The starting design was a nanobody that sat with its CDR2 and CDR3 loops against CcmK, a carbon dioxide-concentrating mechanism protein from Gammaproteobacteria. All structures and effects on binding described here were computed, not measured.

Target sequence: MEASLGIIETKGLIASIEAADAMLKSAYVKLLQRSQPGAGLTLILCIGELGDCQVAVAAGAAAAKRVGILYCEHIIARPSEDLDEWLAQTGYTSSFNKSISGLI

Starting nanobody: QVQLVESGGGLVQAGGSLRLSCAASGITFSDYNMAWYRQDPGKQRALVARILRAGKASYDDSVKGRFTISRDNAKNTVHLQMNSLKPEDTAVYYCNADNPVTWEEYWGQGTQVTVSS

The predicted pose of the binder on its target:
Amino acid sequence: MEASLGIIETKGLIASIEAADAMLKSAYVKLLQRSQPGAGLTLILCIGELGDCQVAVAAGAAAAKRVGILYCEHIIARPSEDLDEWLAQTGYTSSFNKSISGLI
Amino acid sequence: QVQLVESGGGLVQAGGSLRLSCAASGITFSDYNMAWYRQDPGKQRALVARILRAGKASYDDSVKGRFTISRDNAKNTVHLQMNSLKPEDTAVYYCNADNPVTWEEYWGQGTQVTVSS
């Protein structure tokens, strides 16, 4: 199954939680990563089939806007092989699924 | 210990109905997406139906309108109502649980469905 990457960036934790909840309720995607790069920004990554990522990102973006500030939303339909390797180092793929809860 | 136990398989005539059930224990059931997969000899398991944690269902095109997936979070069960069965529906059916946050995944042992002409 070819995986697509869904990306949401919010101001603050509350908007990110609402976005993640909406994403998981709306489509078959898995949460890959949540990070706080600084300045009050929160980044959420999800992975799934392209159609599922489109639905999830749309729902997450709408949820973020209702409760706070959405900065960016984006979908990478076919991430490069190099990006796959980089994401694997952050625990995105394979049999390492249990470690992703430590990243959120 | 996590267990998914399927039931409700068996032999049925074409045009008939079966209701598969899967009882889950050892997990927080409401955190899991649930699904039914089928396996034909020599092939990989194929998705038949999925129901998300919040209740959104999806189906393989070959079963739309004939099969209905449902879940009961109070009883920790997922069901597949299989109507208008065809000989092509003959397969081993597996219950699957998938947590989209932790990525934990579990499988049942499978139940045989056989549809005679």
């Amino acid at each position: 199954m070819e995986a697509s990457l869904g990306i949401i960036e919010t101001k603050g934790l509350i908007a990110s939680i609402e976005a993640a909840d909406a994403m998981l309720k709306s489509a078959y995607v898995k949460l890959l990563q949540r990070s706080q790069p600084g300045a009050g920004l929160t980044l959420i990554l999800c992975i799934g089939e392209l159609g599922d990522c489109q639905v999830a990102v749309a729902a997450g973006a709408a949820a973020a806007k209702r409760v706070g500030i959405l900065y960016c939303e984006h979908i990478i339909a076919r991430p490069s092989e190099d990006l796959d390797e980089w994401l694997a180092q952050t625990g995105y793929t394979s049999s390492f699924n249990k470690s992703i809860s430590g990243l959120i | 210990q996590v267990q998914l136990v399927e039931s409700g398989g068996g032999l049925v005539q074409a045009g008939g109905s079966l209701r598969l059930s899967c009882a889950a224990s050892g997990i927080t059931f409401s955190d899991y997406n649930m699904a039914w997969y089928r396996q034909d000899p020599g092939k990989q398991r194929a998705l038949v139906a999925r129901i998300l944690r919040a209740g959104k269902a999806s189906y393989d095109d070959s079963v739309k309108g004939r099969f209905t997936i449902s879940r009961d979070n109070a009883k920790n069960t997922v069901h597949l109502q299989m109507n208008s069965l065809k000989p092509e529906d003959t397969a081993v059916y597996y219950c699957n649980a998938d947590n989209p946050v932790t990525w934990e995944e579990y499988w049942g042992q499978g139940t045989q469905v056989t549809v005679s002409s």

Residues are numbered sequentially along each chain, without an antibody numbering scheme. The nanobody covered a stretch of target running from a helix (L24 to S26) through a loop (A27 to V29) into a strand (K30 to L32). In CDR2, R50 lay against target Y28, L52 against A27 and Y28, and A54 against K25, while K56 hydrogen-bonded to the backbone of S26. In CDR3, D98 engaged target Y28 and K30, and P100 and W103 both hydrogen-bonded to the backbone of target L31. This design served as the first lead.

## Round 1: N33V and L52F

With N33V in CDR1 and L52F in CDR2, the modelled interface deteriorated sharply. Binder N33 had only grazed target Y28, whereas L52 had rested against both A27 and Y28. The variant could not be placed reliably on the target. A rigid phenyl ring may have crowded this loop, but the two substitutions could not be judged separately.

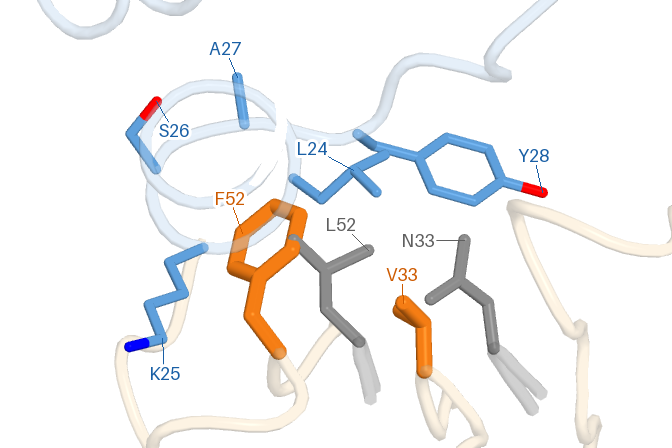
L52F and N33V near target L24 to Y28, with old side chains in gray, new ones in orange and target residues in blue. Here and below, any dashes link polar atoms that lie close in one sampled model; a bond that most other predictions lack is treated as absent in the text.

## Round 2: L52Y and D98L

Pairing L52Y with D98L also caused a large deterioration, leaving no dependable binding model. Binder D98 had formed a hydrogen bond with target Y28 and a salt bridge with K30, and leucine can make neither. Tyrosine at 52 added bulk beside the same target loop, so either change could have been responsible.

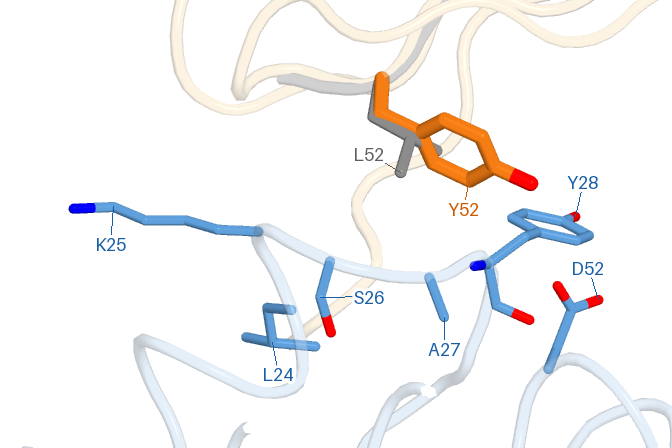
L52Y, overlaid on the earlier pose, with target L24 to Y28 and D52.

## Round 3: W103V

On its own, W103V in CDR3 made the modelled interface deteriorate severely. The tryptophan had spread across target K30, L31, L32, I47 and N97 and hydrogen-bonded to the L31 backbone. No convincing arrangement emerged with valine. Although hydrophobic, it lacks the broad indole ring and its NH donor, which suggested that this site needed more than a small nonpolar group.

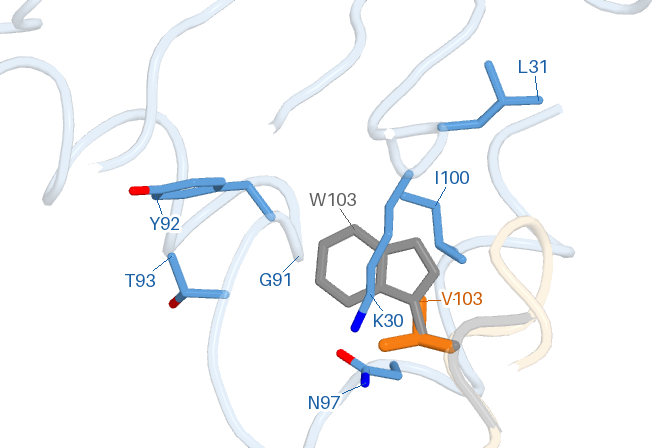
W103V, overlaid on the earlier pose, with target residues including K30, L31, N97 and I100.

## Round 4: D98Y

The modelled interface deteriorated greatly with D98Y alone, and the nanobody's placement became uncertain. Tyrosine can form hydrogen bonds, but it is much larger than aspartate and has no negative charge to offer target K30. Like the leucine tried earlier, it probably could not replace a compact carboxylate serving both Y28 and K30.

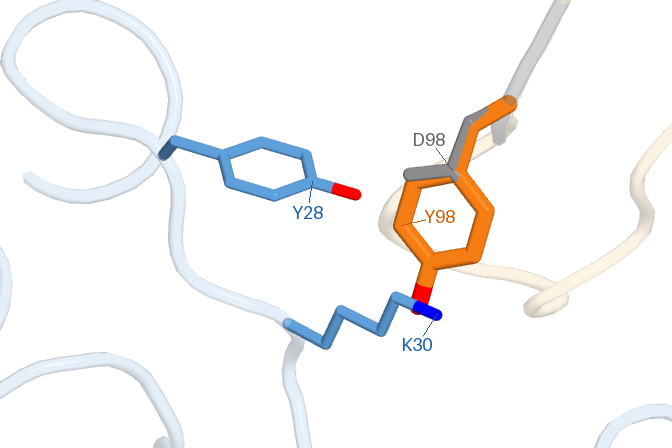
D98Y, overlaid on the earlier pose, with target Y28 and K30.

## Round 5: L52Y

Tested singly, L52Y was enough to produce a steep deterioration, with no trustworthy model of the complex. The leucine's fit against target A27 and Y28 thus seemed to depend on its shape, which a longer, flat aromatic side chain did not reproduce. Both substitutions from round 2 had now been placed at positions known to be sensitive.

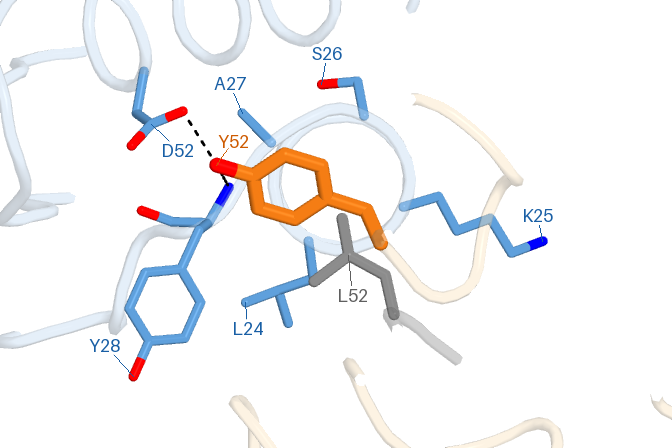
L52Y beside target L24 to Y28 and D52.

## Round 6: S58T

The CDR2 substitution S58T improved the modelled interface. Neither serine nor threonine kept any lasting contact with the target, so the contacts did not explain the gain. Threonine favors extended backbone conformations and might have steadied this part of the nanobody. The variant became the current lead, and T58 was carried forward.

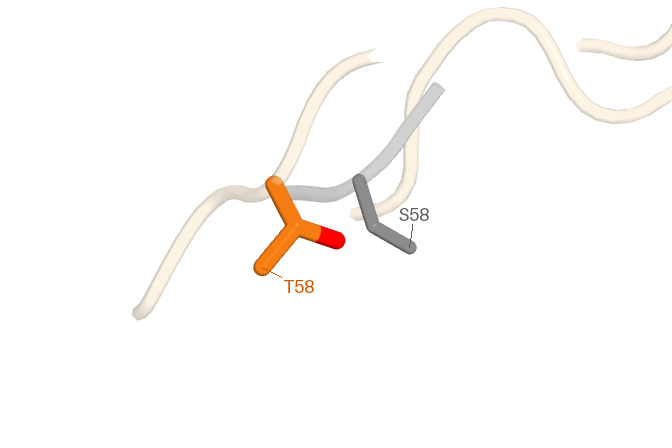
S58T, with no target residue near enough to be drawn.

## Round 7: R50W and D98Y

When R50W and D98Y were introduced together, the modelled interface deteriorated markedly. In the current lead, binder R50 and D98 both lay against target Y28, and D98 kept its hydrogen bond and salt bridge. The variant had no credible placement. Because D98Y had already been damaging alone, little could be learned about tryptophan at 50.

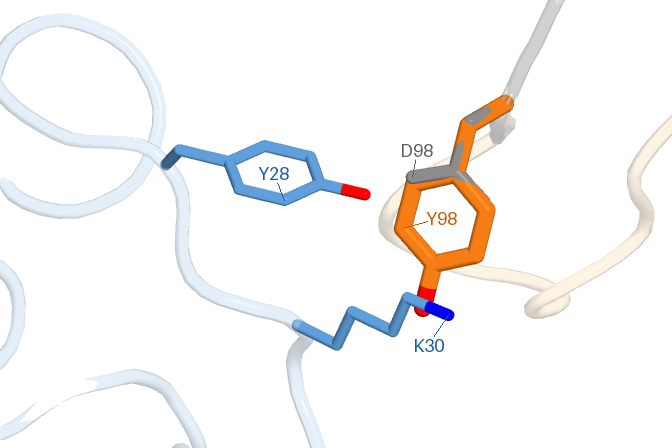
D98Y, overlaid on the earlier pose, next to target Y28 and K30.

## Round 8: L52W and E105T

A large deterioration followed L52W combined with E105T in CDR3, and the complex could not be modelled with confidence. Binder E105 had made no consistent contact with the target. The likelier cause was therefore the exchange of leucine for a still larger aromatic beside target A27 and Y28, although an indirect effect of E105T remained possible.

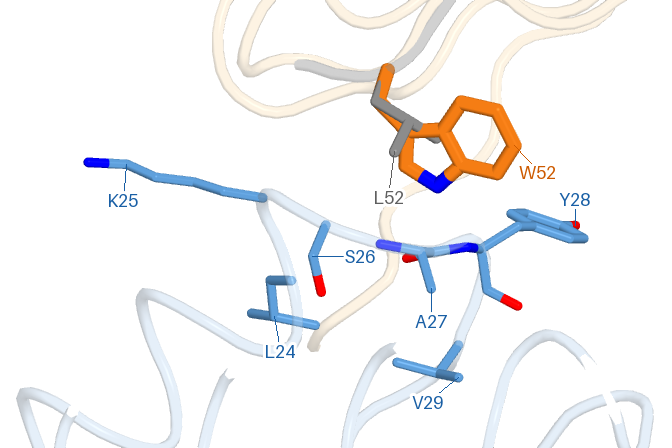
L52W, overlaid on the earlier pose, with target L24 to V29.

## Round 9: R50Y and L52E

R50Y with L52E made the modelled interface deteriorate badly. Both original binder residues had leaned on target Y28, and no reliable arrangement was found without them. Glutamate placed a charge where leucine had made nonpolar contact, which is usually costly, but its effect could not be separated from that of the tyrosine.

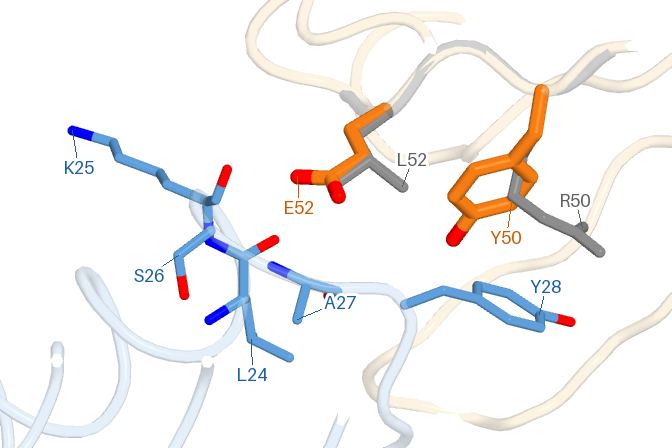
L52E and R50Y, overlaid on the earlier pose, with target L24 to Y28.

## Round 10: K56R and P100F

The pair K56R and P100F brought a major deterioration and left the binding geometry unresolved. Arginine could in principle preserve the hydrogen bond from binder K56 to the target S26 backbone. Phenylalanine was the more drastic change, since binder P100 had touched target L24 and made a main-chain hydrogen bond with L31. Proline restricts the backbone and may have held CDR3 in position for that bond.

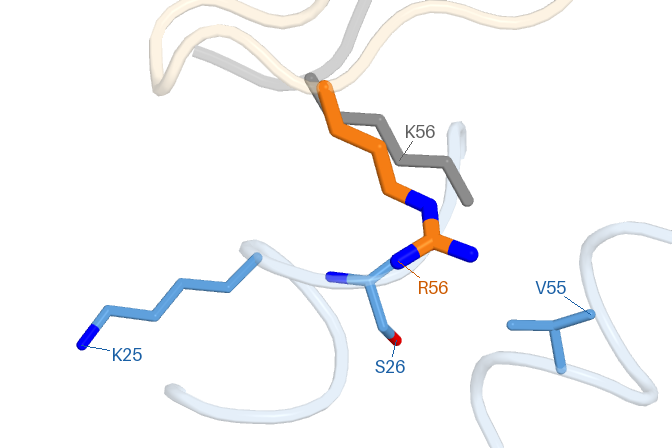
K56R near target K25, S26 and V55.

## Round 11: A54S and P100I

With A54S and P100I, the modelled interface again deteriorated strongly, and no dependable placement remained. Serine added a polar group where binder A54 had met target K25. Isoleucine kept position 100 hydrophobic but lacked the ring constraint of proline. The result was consistent with a structural role for P100, without isolating it.

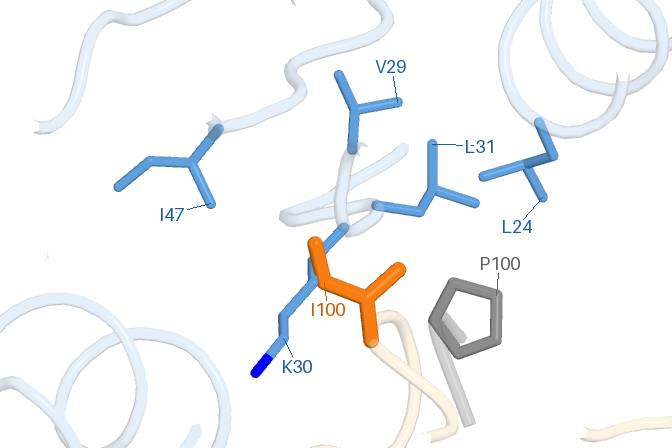
P100I, overlaid on the earlier pose, with target L24, V29, K30, L31 and I47.

## Round 12: K56H

After K56H, the modelled interface was essentially unchanged. The lysine's hydrogen bond to the target S26 backbone disappeared, and histidine only brushed K25 and S26. That bond evidently contributed little, as often happens when a flexible side chain could pair with water instead. The current lead was retained.

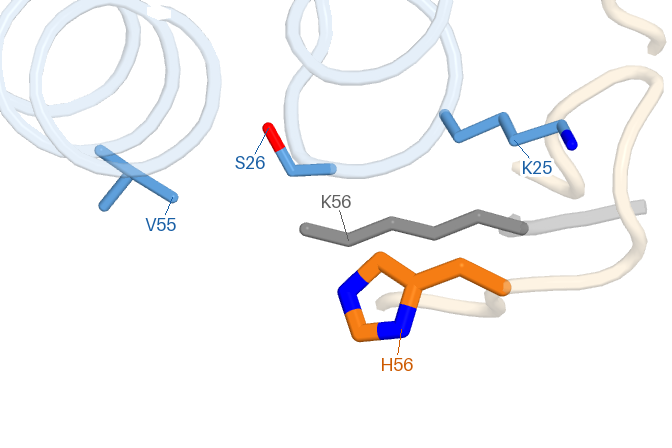
K56H beside target K25, S26 and V55.

## Round 13: K56R

By itself, K56R left the modelled interface about where it had been and was not adopted. Arginine kept the hydrogen bond to the target S26 backbone and also lay against that residue. Its neutrality on the same lead pointed to P100F as the probable cause of the deterioration in round 10.

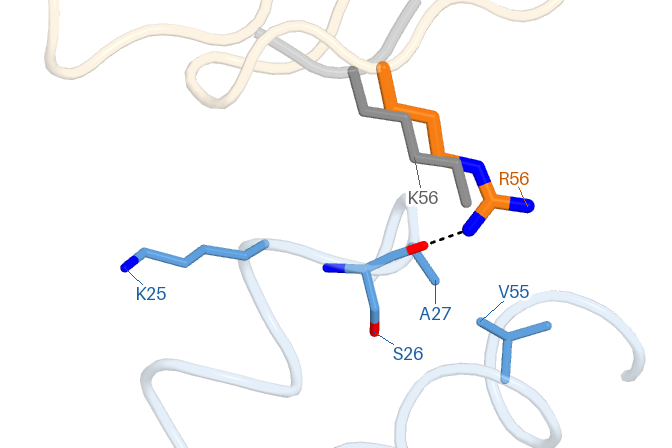
K56R with target K25, S26, A27 and V55.

## Round 14: V101I

The modelled interface improved with V101I in CDR3. Valine had scarcely reached target L24 and L31, whereas isoleucine settled against both and also met target N97, S101 and I104. One extra carbon probably filled spare room beside the leucines while preserving the branched, nonpolar character of the side chain. The variant, carrying T58 and I101, became the current lead.

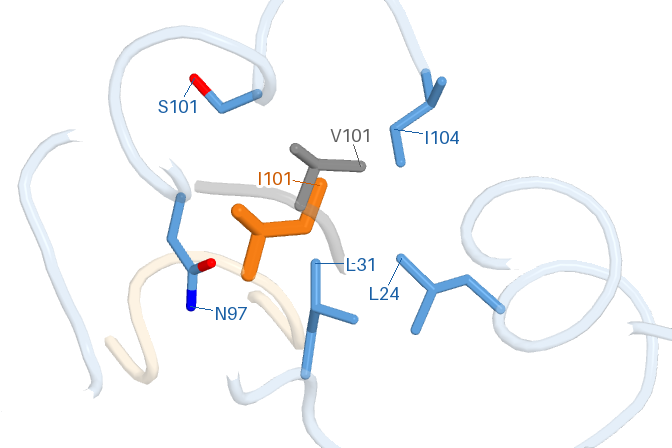
V101I among target L24, L31, N97, S101 and I104.

## Round 15: N33L and I101S

Combining N33L with I101S caused the modelled interface to deteriorate drastically. Binder N33 had made only glancing contact with target Y28, but I101 had occupied the patch around target L24 and L31. The variant could not be positioned reliably. A small, polar serine would be expected to cover those leucines poorly, though N33L may also have contributed.

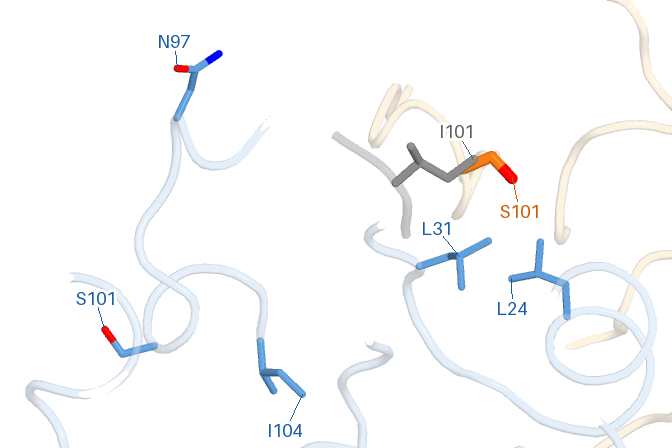
I101S with target L24, L31, N97, S101 and I104.

## Round 16: R50Y

R50Y alone led to a large deterioration of the modelled interface, although the complex could still be examined. The new tyrosine stayed against target Y28 and hydrogen-bonded to target D52. Binder N33 gained contact with Y28 and binder Y37 gained a hydrogen bond to it, but binder D98 lost its own. An aromatic at 50 may thus have disturbed the arrangement around Y28, and the added contacts did not compensate.

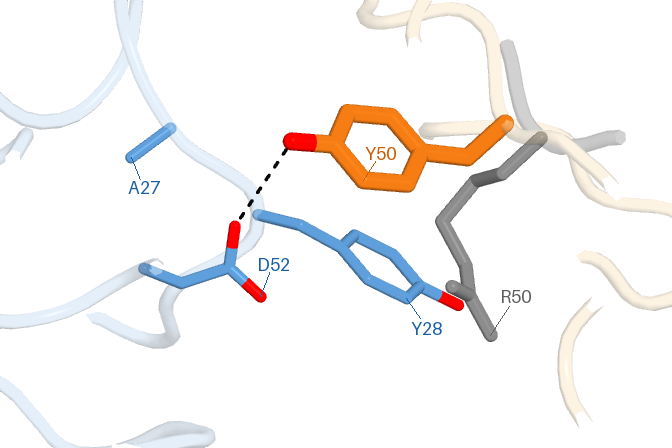
R50Y near target A27, Y28 and D52.

## Round 17: R53F and K56G

Together, R53F and K56G in CDR2 improved the modelled interface. Binder R53 had hydrogen-bonded to the backbone of target I104, while the phenylalanine instead lay against L24 and K25 on the target helix. Glycine gave up the contacts of K56 with target S26, and binder P100 no longer touched L24.

A phenyl ring suits a leucine and the aliphatic stem of a lysine, so the new packing plausibly outweighed the lost hydrogen bonds. Neither substitution was tested alone, however. Both were carried forward in the current lead.

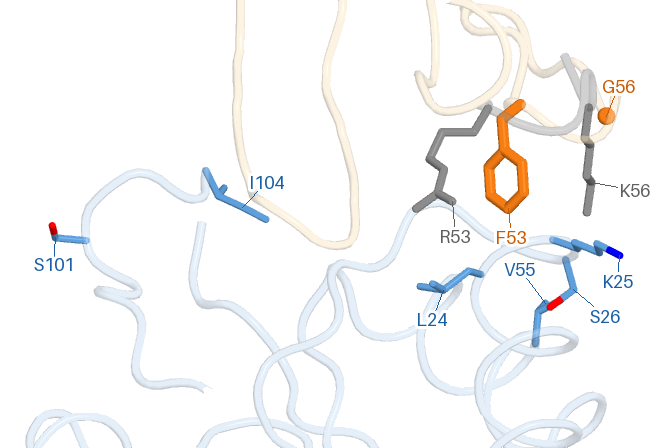
R53F and K56G with target L24, K25, S26, V55, S101 and I104.

## Round 18: P100A and I101T

The modelled interface deteriorated heavily with P100A and I101T, leaving no convincing complex. In the current lead, binder P100 still made its main-chain bond to target L31, and I101 rested on L24. Alanine would loosen the loop, and threonine would bring a hydroxyl to a nonpolar contact. Either could have accounted for the loss.

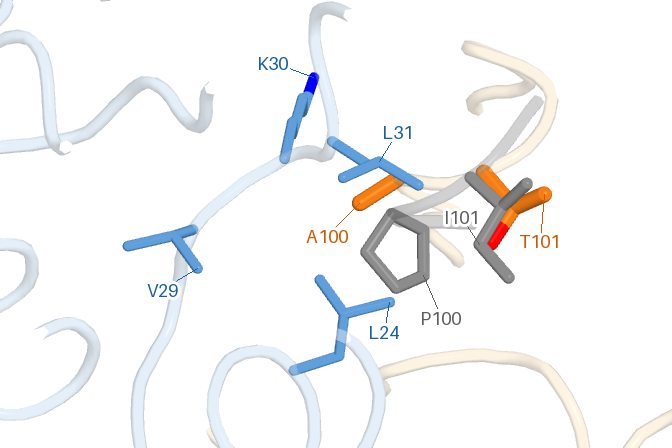
P100A and I101T, overlaid on the earlier pose, with target L24, V29, K30 and L31.

## Round 19: L52A and P100V

L52A with P100V produced a pronounced deterioration, and the nanobody's position was again indeterminate. Alanine would leave much of the leucine's space beside target A27 and Y28 empty, while valine would remove the proline constraint at the bond to target L31. Their shares were unknown, but no variant replacing either binder residue had held up.

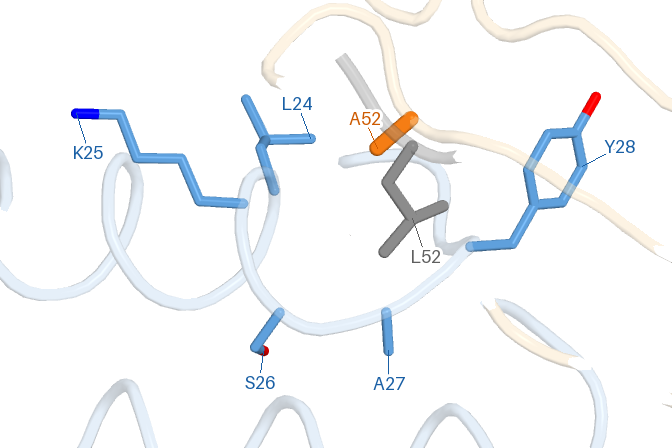
L52A beside target L24 to Y28.

## The resulting design

The best design was the lead from round 17, which differed from the start by R53F, K56G, S58T and V101I. Its modelled interface was greatly improved over the starting one, although the prediction was only moderately confident.

Final nanobody: QVQLVESGGGLVQAGGSLRLSCAASGITFSDYNMAWYRQDPGKQRALVARILFAGGATYDDSVKGRFTISRDNAKNTVHLQMNSLKPEDTAVYYCNADNPITWEEYWGQGTQVTVSS

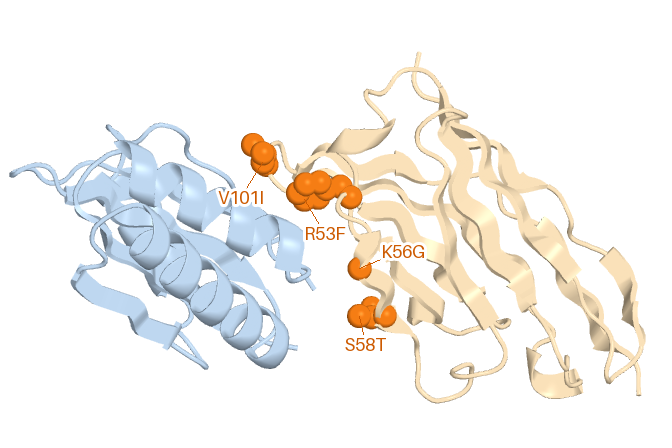
The whole final complex, with the target in pale blue, the binder in pale orange and side chains that differ from the start as orange spheres.

## What the target wants from a binder

The predictions favored a large aromatic anchor at binder position 103. In the final model, tryptophan hydrogen-bonded to the target L31 backbone and contacted target K30, L31, L32, I47, K98, S99, I100 and L103. Around target Y28, they favored arginine at binder position 50, leucine at 52 and aspartate at 98, the last also pairing with target K30. Proline was preferred at binder position 100, although every replacement came with another substitution.

The room for predicted gains lay around target L24 and K25, which suited nonpolar side chains: isoleucine at binder position 101 and probably phenylalanine at 53, next to the retained A54. Binder position 56 was tolerant, and threonine was favored at 58 for reasons the contacts did not reveal.

The predictions argued most directly against shrinking binder W103 or putting tyrosine at 50, 52 or 98. Less directly, they discouraged other replacements of L52, the loss of P100 and small polar residues at 101.